Side-chain substitutions in a minibinder against a Papaver major latex protein

A site that mixes nonpolar side chains with charged and polar ones poses a chemical problem: a binder must cover the oily surface while compensating any polar group that it cuts off from water. Here the site is a largely helical face of a Bet v I/Major latex protein domain-containing protein from Papaver, and the binder is a helical chain of 64 residues. All structures and binding outcomes below are computed, and none is measured.

Target sequence: MAQIHRLHVQEELKNCSADQFYGFITNDMAKMPQVIPHMFKSFEILSGDGKSVGTVRLSKYAIGSSRHEEIVKDKITAVDDENRVLSISVIEGDVLRMYPKWEYTMTVSPIATQGGERSCLVKLAVEYEKRDEDVPVPNEYMKMATFMNKAIASHLGLANKA

Starting binder sequence: SEDLRELGKFMIGMVRHYNEEAKSNGGELTPEQKAFLEAFLDNMPEFRALVDKEQAEFKREFNQ

Co-folded model of the target and the binder:
């Protein structure tokens, strides 16, 4: 019987507000190949409107330790725009070879600041299964997500200065 | 720590990608790449020394 594993990570992002970051995640992911072209190769809406439950998306990206492009086809499973919550289930992809269940929930919260600085808190909760007992904790995928979030924040920060 | 090593690998991967493109641009990153890298380092300032070392090495190797 497969055991469900859970990981939680969070990070504070500078130079973007919670609404800016969440808005990018929900509306602007097609820009990722322009933001980090060495890592994020393509993004495509395969079905649905791009932001509602049931949307199916296809991403291709290269992880720095591998020459292979990895694909991820995923489906939006929950949306709460008021609280900036987005849940996604991976339905096809290279990640499923070691982790046959991979689901995540992103929550983006404002951070109270003084002086009008723009910051936000991003929480990522991952629920996954391992294909076997020897499969490691998915630290590389979690750090890739952290890197991508920093890239988005930095991209948004440049736009704010314009 | 192990977190810093993994993030450092991703950071260096981005910088090396920029440097490969710079070989066809007289050894220079584009203005857009420079601005983004600086903004990125503002969000990850712990990697400034690592990136500075990488860029110094690139300049030496390119000018040989």
């Amino acid at each position: 019987m497969a055991q469900i594993h859970r990981l939680h990570v969070q990070e504070e992002l500078k130079n973007c507000s919670a609404d800016q970051f969440y808005g990018f995640i929900t509306n602007d992911m097609a820009k990722m190949p322009q933001v980090i072209p060495h890592m994020f190769k393509s993004f495509e809406i395969l079905s649905g409107d791009g932001k509602s439950v049931g949307t199916v998306r296809l991403s291709k990206y290269a992880i720095g330790s591998s020459r292979h492009e990895e694909i991820v086809k995923d489906k939006i499973t929950a949306v709460d725009d008021e609280n900036r919550v987005l849940s996604i289930s991976v339905i096809e992809g290279d990640v499923l070879r070691m982790y046959p269940k991979w689901e995540y929930t992103m929550t983006v919260s404002p951070i109270a600041t003084q002086g009008g600085e723009r910051s936000c808190l991003v929480k990522l909760a991952v629920e996954y299964e391992k294909r076997d007992e020897d499969v490691p904790v998915p630290n590389e995928y979690m750090k890739m997500a952290t890197f991508m979030n920093k890239a988005i924040a930095s991209h948004l920060g440049l736009a704010n200065k314009a | 720590s192990e977190d810093l090593r993994e993030l450092g690998k991703f950071m260096i991967g981005m910088v090396r990608h920029y440097n490969e493109e710079a070989k066809s641009n007289g050894g220079e990153l584009t203005p857009e790449q420079k601005a983004f890298l600086e903004a990125f380092l503002d969000n990850m300032p712990e990697f400034r020394a690592l990136v500075d070392k990488e860029q110094a090495e690139f300049k030496r190797e390119f000018n040989q």

Each design adds one binder mutation to the reference, the best design so far, which is initially the starting sequence.

In comparison to the reference, the binder carrying F36Y shows about the same predicted affinity. In the binder's second helix, Phe36 lies against target Val35, Ala151, Ser154, His155 and Leu158. Tyrosine keeps the contacts with Ser154, His155 and Leu158 and hydrogen-bonds to the backbones of Val35 and Ala151. These bonds may only repay the cost of taking the hydroxyl out of water. Phe36 stays.

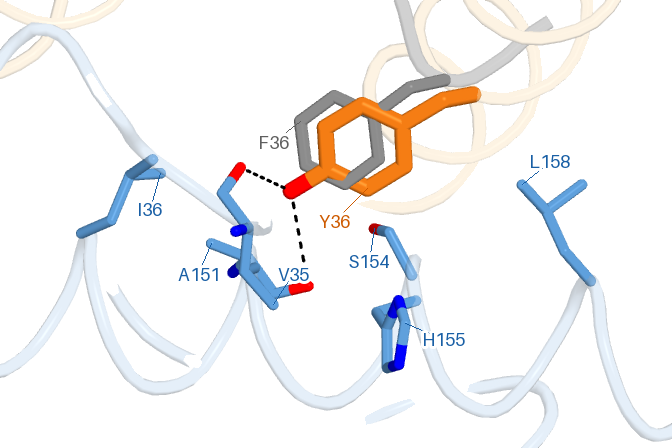
F36Y, with the old side chain gray, the new one orange, and target residues including Val35, Ala151 and His155 blue. Throughout, dashed lines are the polar contacts of just the one model drawn; some don't hold up in repeat predictions, and the text doesn't count them.

Against the target, the F40Y form is predicted to perform worse than the reference. One turn further along the second helix, Phe40 contacts target Phe147, Lys150 and Ala151. Tyrosine retains these, reaches target Ser154 and hydrogen-bonds to the Phe147 backbone. The loss suggests that burying or accommodating the hydroxyl costs more than the bond returns.

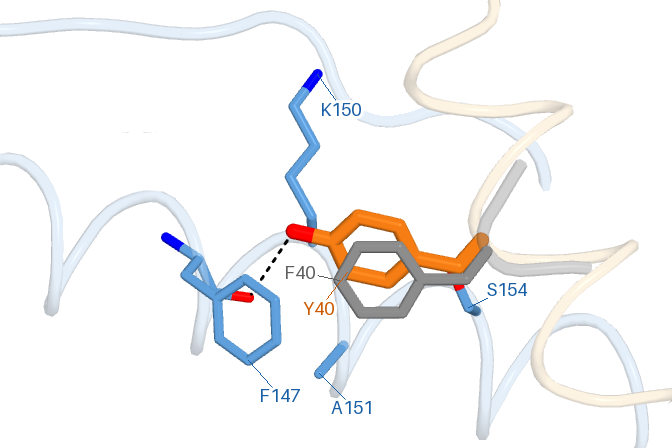
F40Y with target Phe147, Lys150, Ala151 and Ser154.

Per the model, F10I probably lowers affinity. Phe10, in the binder's first helix, spans target Met39, Ile63, Lys143, Met144 and Phe147, whereas isoleucine no longer reaches Ile63 or Met144. The smaller, branched side chain apparently covers too little of this mostly nonpolar patch.

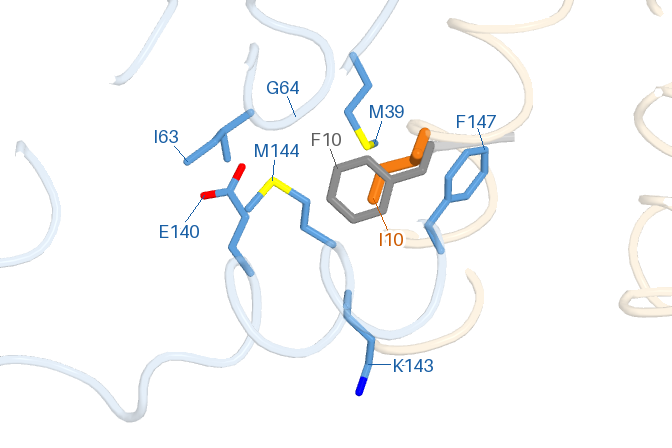
F10I with target residues including Met39, Ile63, Met144 and Phe147.

The design with M14L is a stronger predicted binder than the reference. Met14 of the first helix touches target His38 and Phe147. Leucine leaves Phe147 but stays against His38, with which a backbone hydrogen bond now forms, while binder Asn43 loses its bond to the backbone of target Lys14. The less flexible leucine may seat the helix better against the His38 loop. This design becomes the reference.

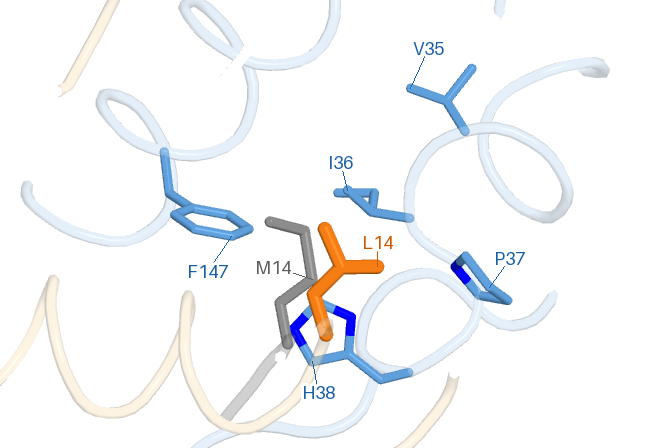
M14L with target residues including Pro37, His38 and Phe147.

A39H is modelled as probably giving a worse binder. Ala39 in the second helix touches only target Leu158, while histidine also reaches Asn15, Ser154, Gly157 and Lys161. Hydrogen bonds appear elsewhere, but binder Leu7 loses target Thr146 and binder Ala35 loses Leu158. The bulky ring may shift the binder, so that added contacts bring no better fit.

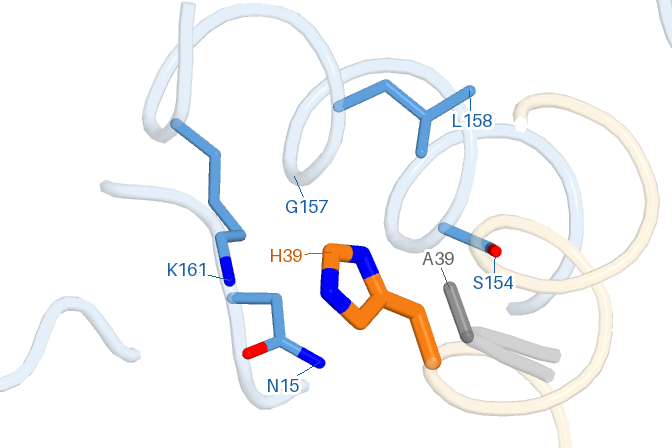
A39H with target residues including Asn15, Ser154, Leu158 and Lys161.

With F36Y on the Leu14 reference, predicted affinity is roughly retained. Tyrosine again rests against target Ser154, His155 and Leu158, and this time bonds to the backbone of Val35 but not Ala151. Either aromatic ring seems to serve, and the reference is unchanged.

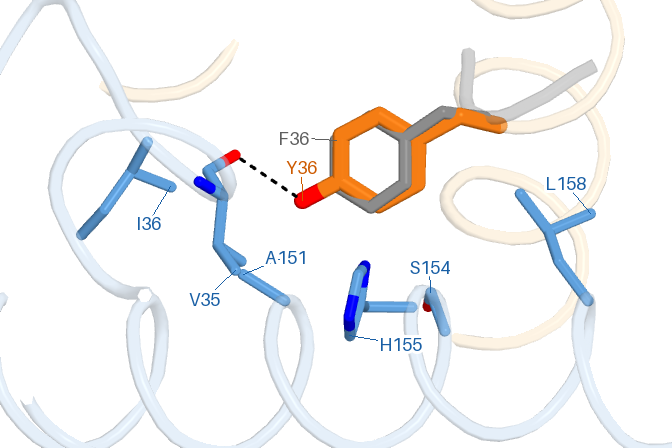
F36Y with target residues including Val35, Ser154, His155 and Leu158.

Relative to the reference, the binder carrying L14S shows a large loss of predicted affinity. Serine keeps the backbone hydrogen bond with target His38 and adds a further bond to it, but gives up leucine's close packing there. Binder Phe10 also loses its backbone bond with His38, and binder Met11 parts from target Phe147. Nonpolar bulk at position 14 appears to be worth more than a polar contact.

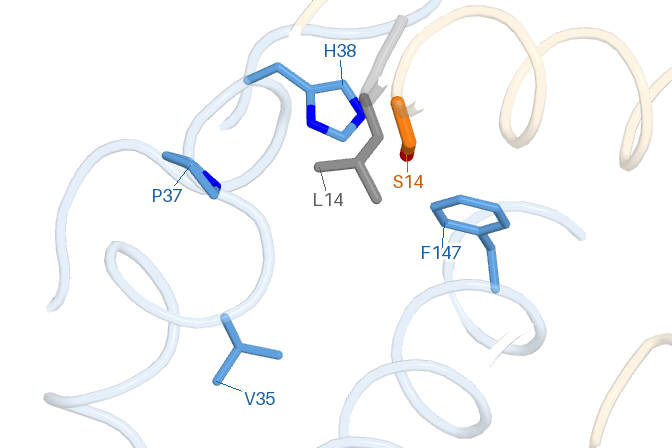
L14S with target Val35, Pro37, His38 and Phe147.

The F40R form is predicted to perform far worse than the reference. Phe40 sits among target Phe147, Lys150, Ala151 and Ser154, but the arginine design cannot be placed reliably, so its contacts are unknown. A plausible cause is the burial of a positive charge next to Lys150.

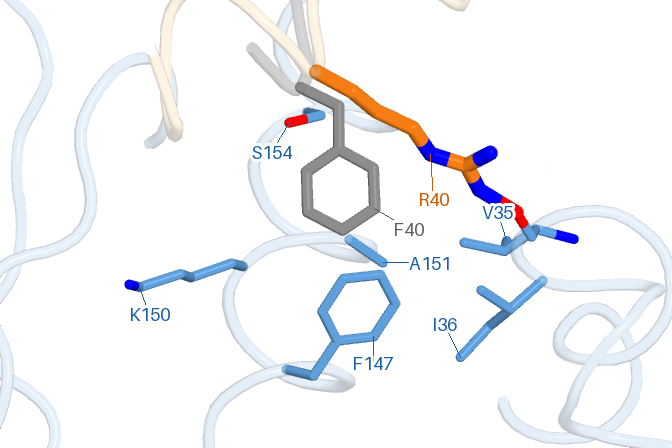
F40R with target residues including Phe147, Lys150 and Ala151.

According to the model, A35G probably reduces affinity. Ala35 in the second helix rests on target Leu158, which glycine scarcely grazes. Removing the methyl group may cost both this small nonpolar contact and some helix stability, since glycine makes a backbone more flexible.

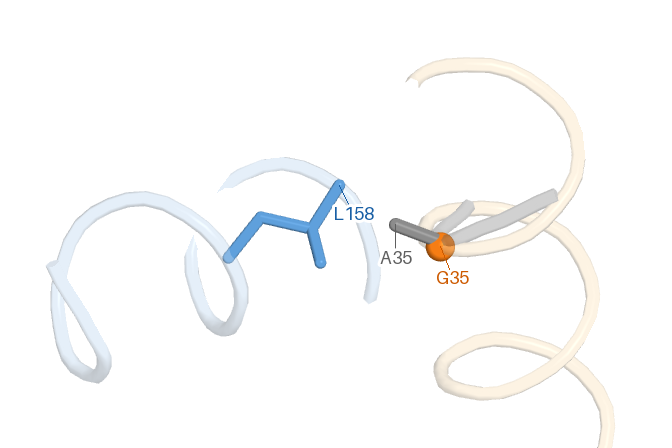
A35G with target Leu158.

The design with F10I, now alongside Leu14, is a much weaker predicted binder than the reference. Isoleucine keeps target Met39 and Phe147 but loses Lys143, Met144 and the backbone hydrogen bond with His38. In both backgrounds, hydrophobicity alone seems insufficient without the reach of the ring.

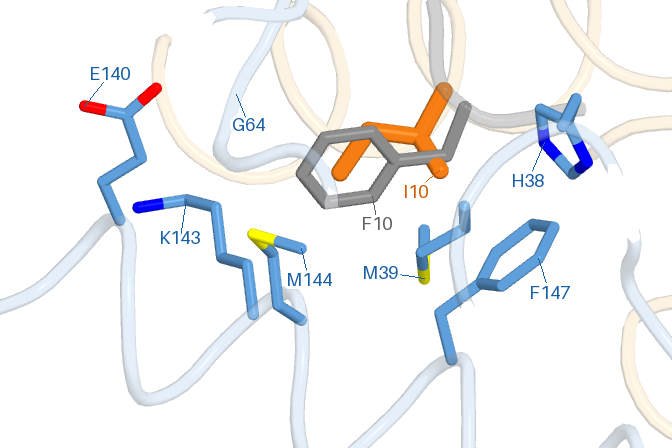
F10I with target residues including His38, Met39, Lys143 and Met144.

F40Y on the Leu14 reference is modelled as probably giving a far worse binder. Tyrosine preserves the neighbors of Phe40 and again bonds to the backbone of target Phe147. Some contacts are gained elsewhere, but binder Phe10 and Asn43 lose hydrogen bonds with target His38 and Ser154, respectively. Making room for the hydroxyl may disturb both helices.

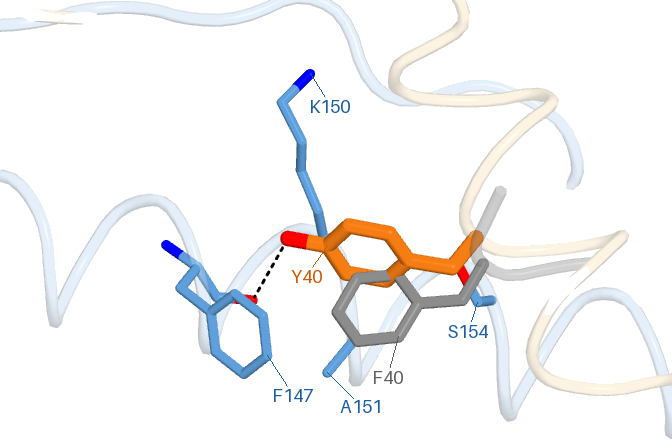
F40Y among target Phe147, Lys150, Ala151 and Ser154.

With M11Y, predicted affinity is greatly diminished versus the reference. Both side chains touch target Phe147 from the first helix, so the local contact does not explain the result. Binder Glu6 moves away from target Glu140 and Lys143, and binder Phe10 loses its bond with target His38, hinting that the rigid ring displaces the helix.

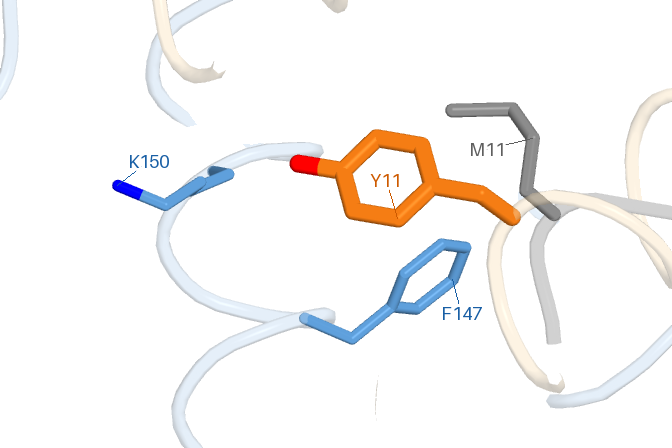
M11Y with target Phe147 and Lys150.

Compared with the reference, the binder carrying D3L shows a large drop in computed affinity. Asp3, near the start of the first helix, forms a salt bridge with target Lys143. Leucine still touches the lysine but cannot pair with its charge, which likely accounts for much of the loss.

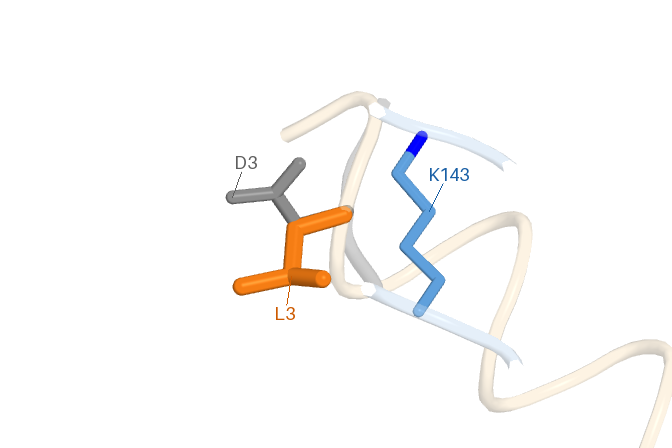
D3L with target Lys143.

Against the target, the E6I form is predicted to perform better than the reference. Glu6 of the first helix contacts target Lys143 but holds its negative charge close to target Glu140. Isoleucine lies against both residues, and binder Asp3 gains a hydrogen bond to target Asn139. The gain plausibly comes from replacing charge repulsion with packing along the hydrocarbon stems of these side chains. The reference now carries M14L and E6I.

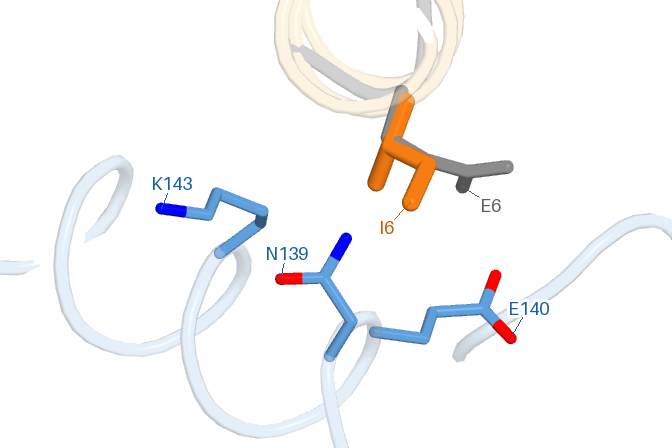
E6I with target Asn139, Glu140 and Lys143.

Per the model, D3L on this reference probably lowers affinity sharply. Leucine remains against target Asn139 and Lys143, but the hydrogen bond and the salt bridge both vanish. The contrast with position 6 suggests that the value of an acidic side chain depends on the charges it faces.

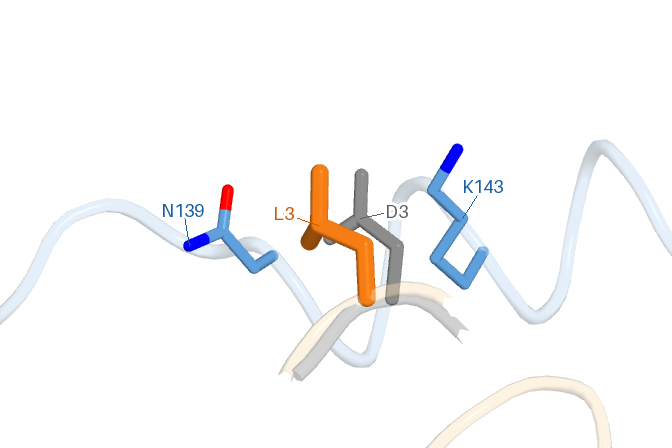
D3L with target Asn139 and Lys143.

The design with F40M is comparable to the reference in predicted binding. Methionine meets the same target residues as phenylalanine, namely Phe147, Lys150, Ala151 and Ser154, with mixed gains and losses elsewhere. Taken with tyrosine and arginine, this implies that position 40 needs nonpolar bulk more than aromaticity. Phe40 is kept.

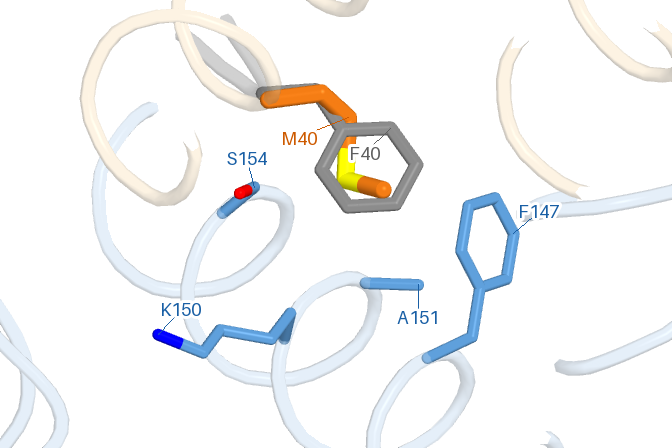
F40M with target Phe147, Lys150, Ala151 and Ser154.

The best design overall combines E6I and M14L. It is predicted to bind far better than the start, and its interface is modelled with confidence.

Final binder sequence: SEDLRILGKFMIGLVRHYNEEAKSNGGELTPEQKAFLEAFLDNMPEFRALVDKEQAEFKREFNQ

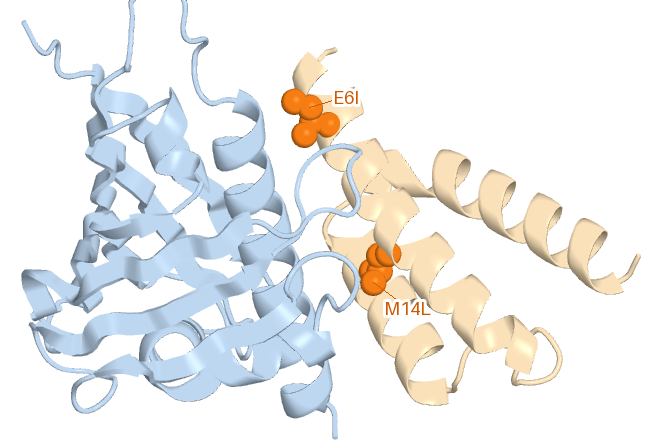
The final complex, with the target pale blue, the binder pale orange, and the side chains from E6I and M14L as orange spheres.

The predictions favor a nonpolar core around target Phe147, with a phenylalanine ring at binder position 10 and phenylalanine or methionine at 40. Leucine is preferred at 14, against target His38, and methionine over tyrosine at 11. Near target Leu158, position 36 accepts phenylalanine or tyrosine, while alanine suits 35 and 39. At the charged edge, they favor aspartate at 3, paired with target Lys143, and nonpolar isoleucine at 6, beside target Glu140. They disfavor a like charge next to Glu140, loss of the Lys143 salt bridge, a hydroxyl or positive charge at 40, bulky rings at 11 or 39, and the reduced packing of isoleucine at 10, serine at 14 or glycine at 35.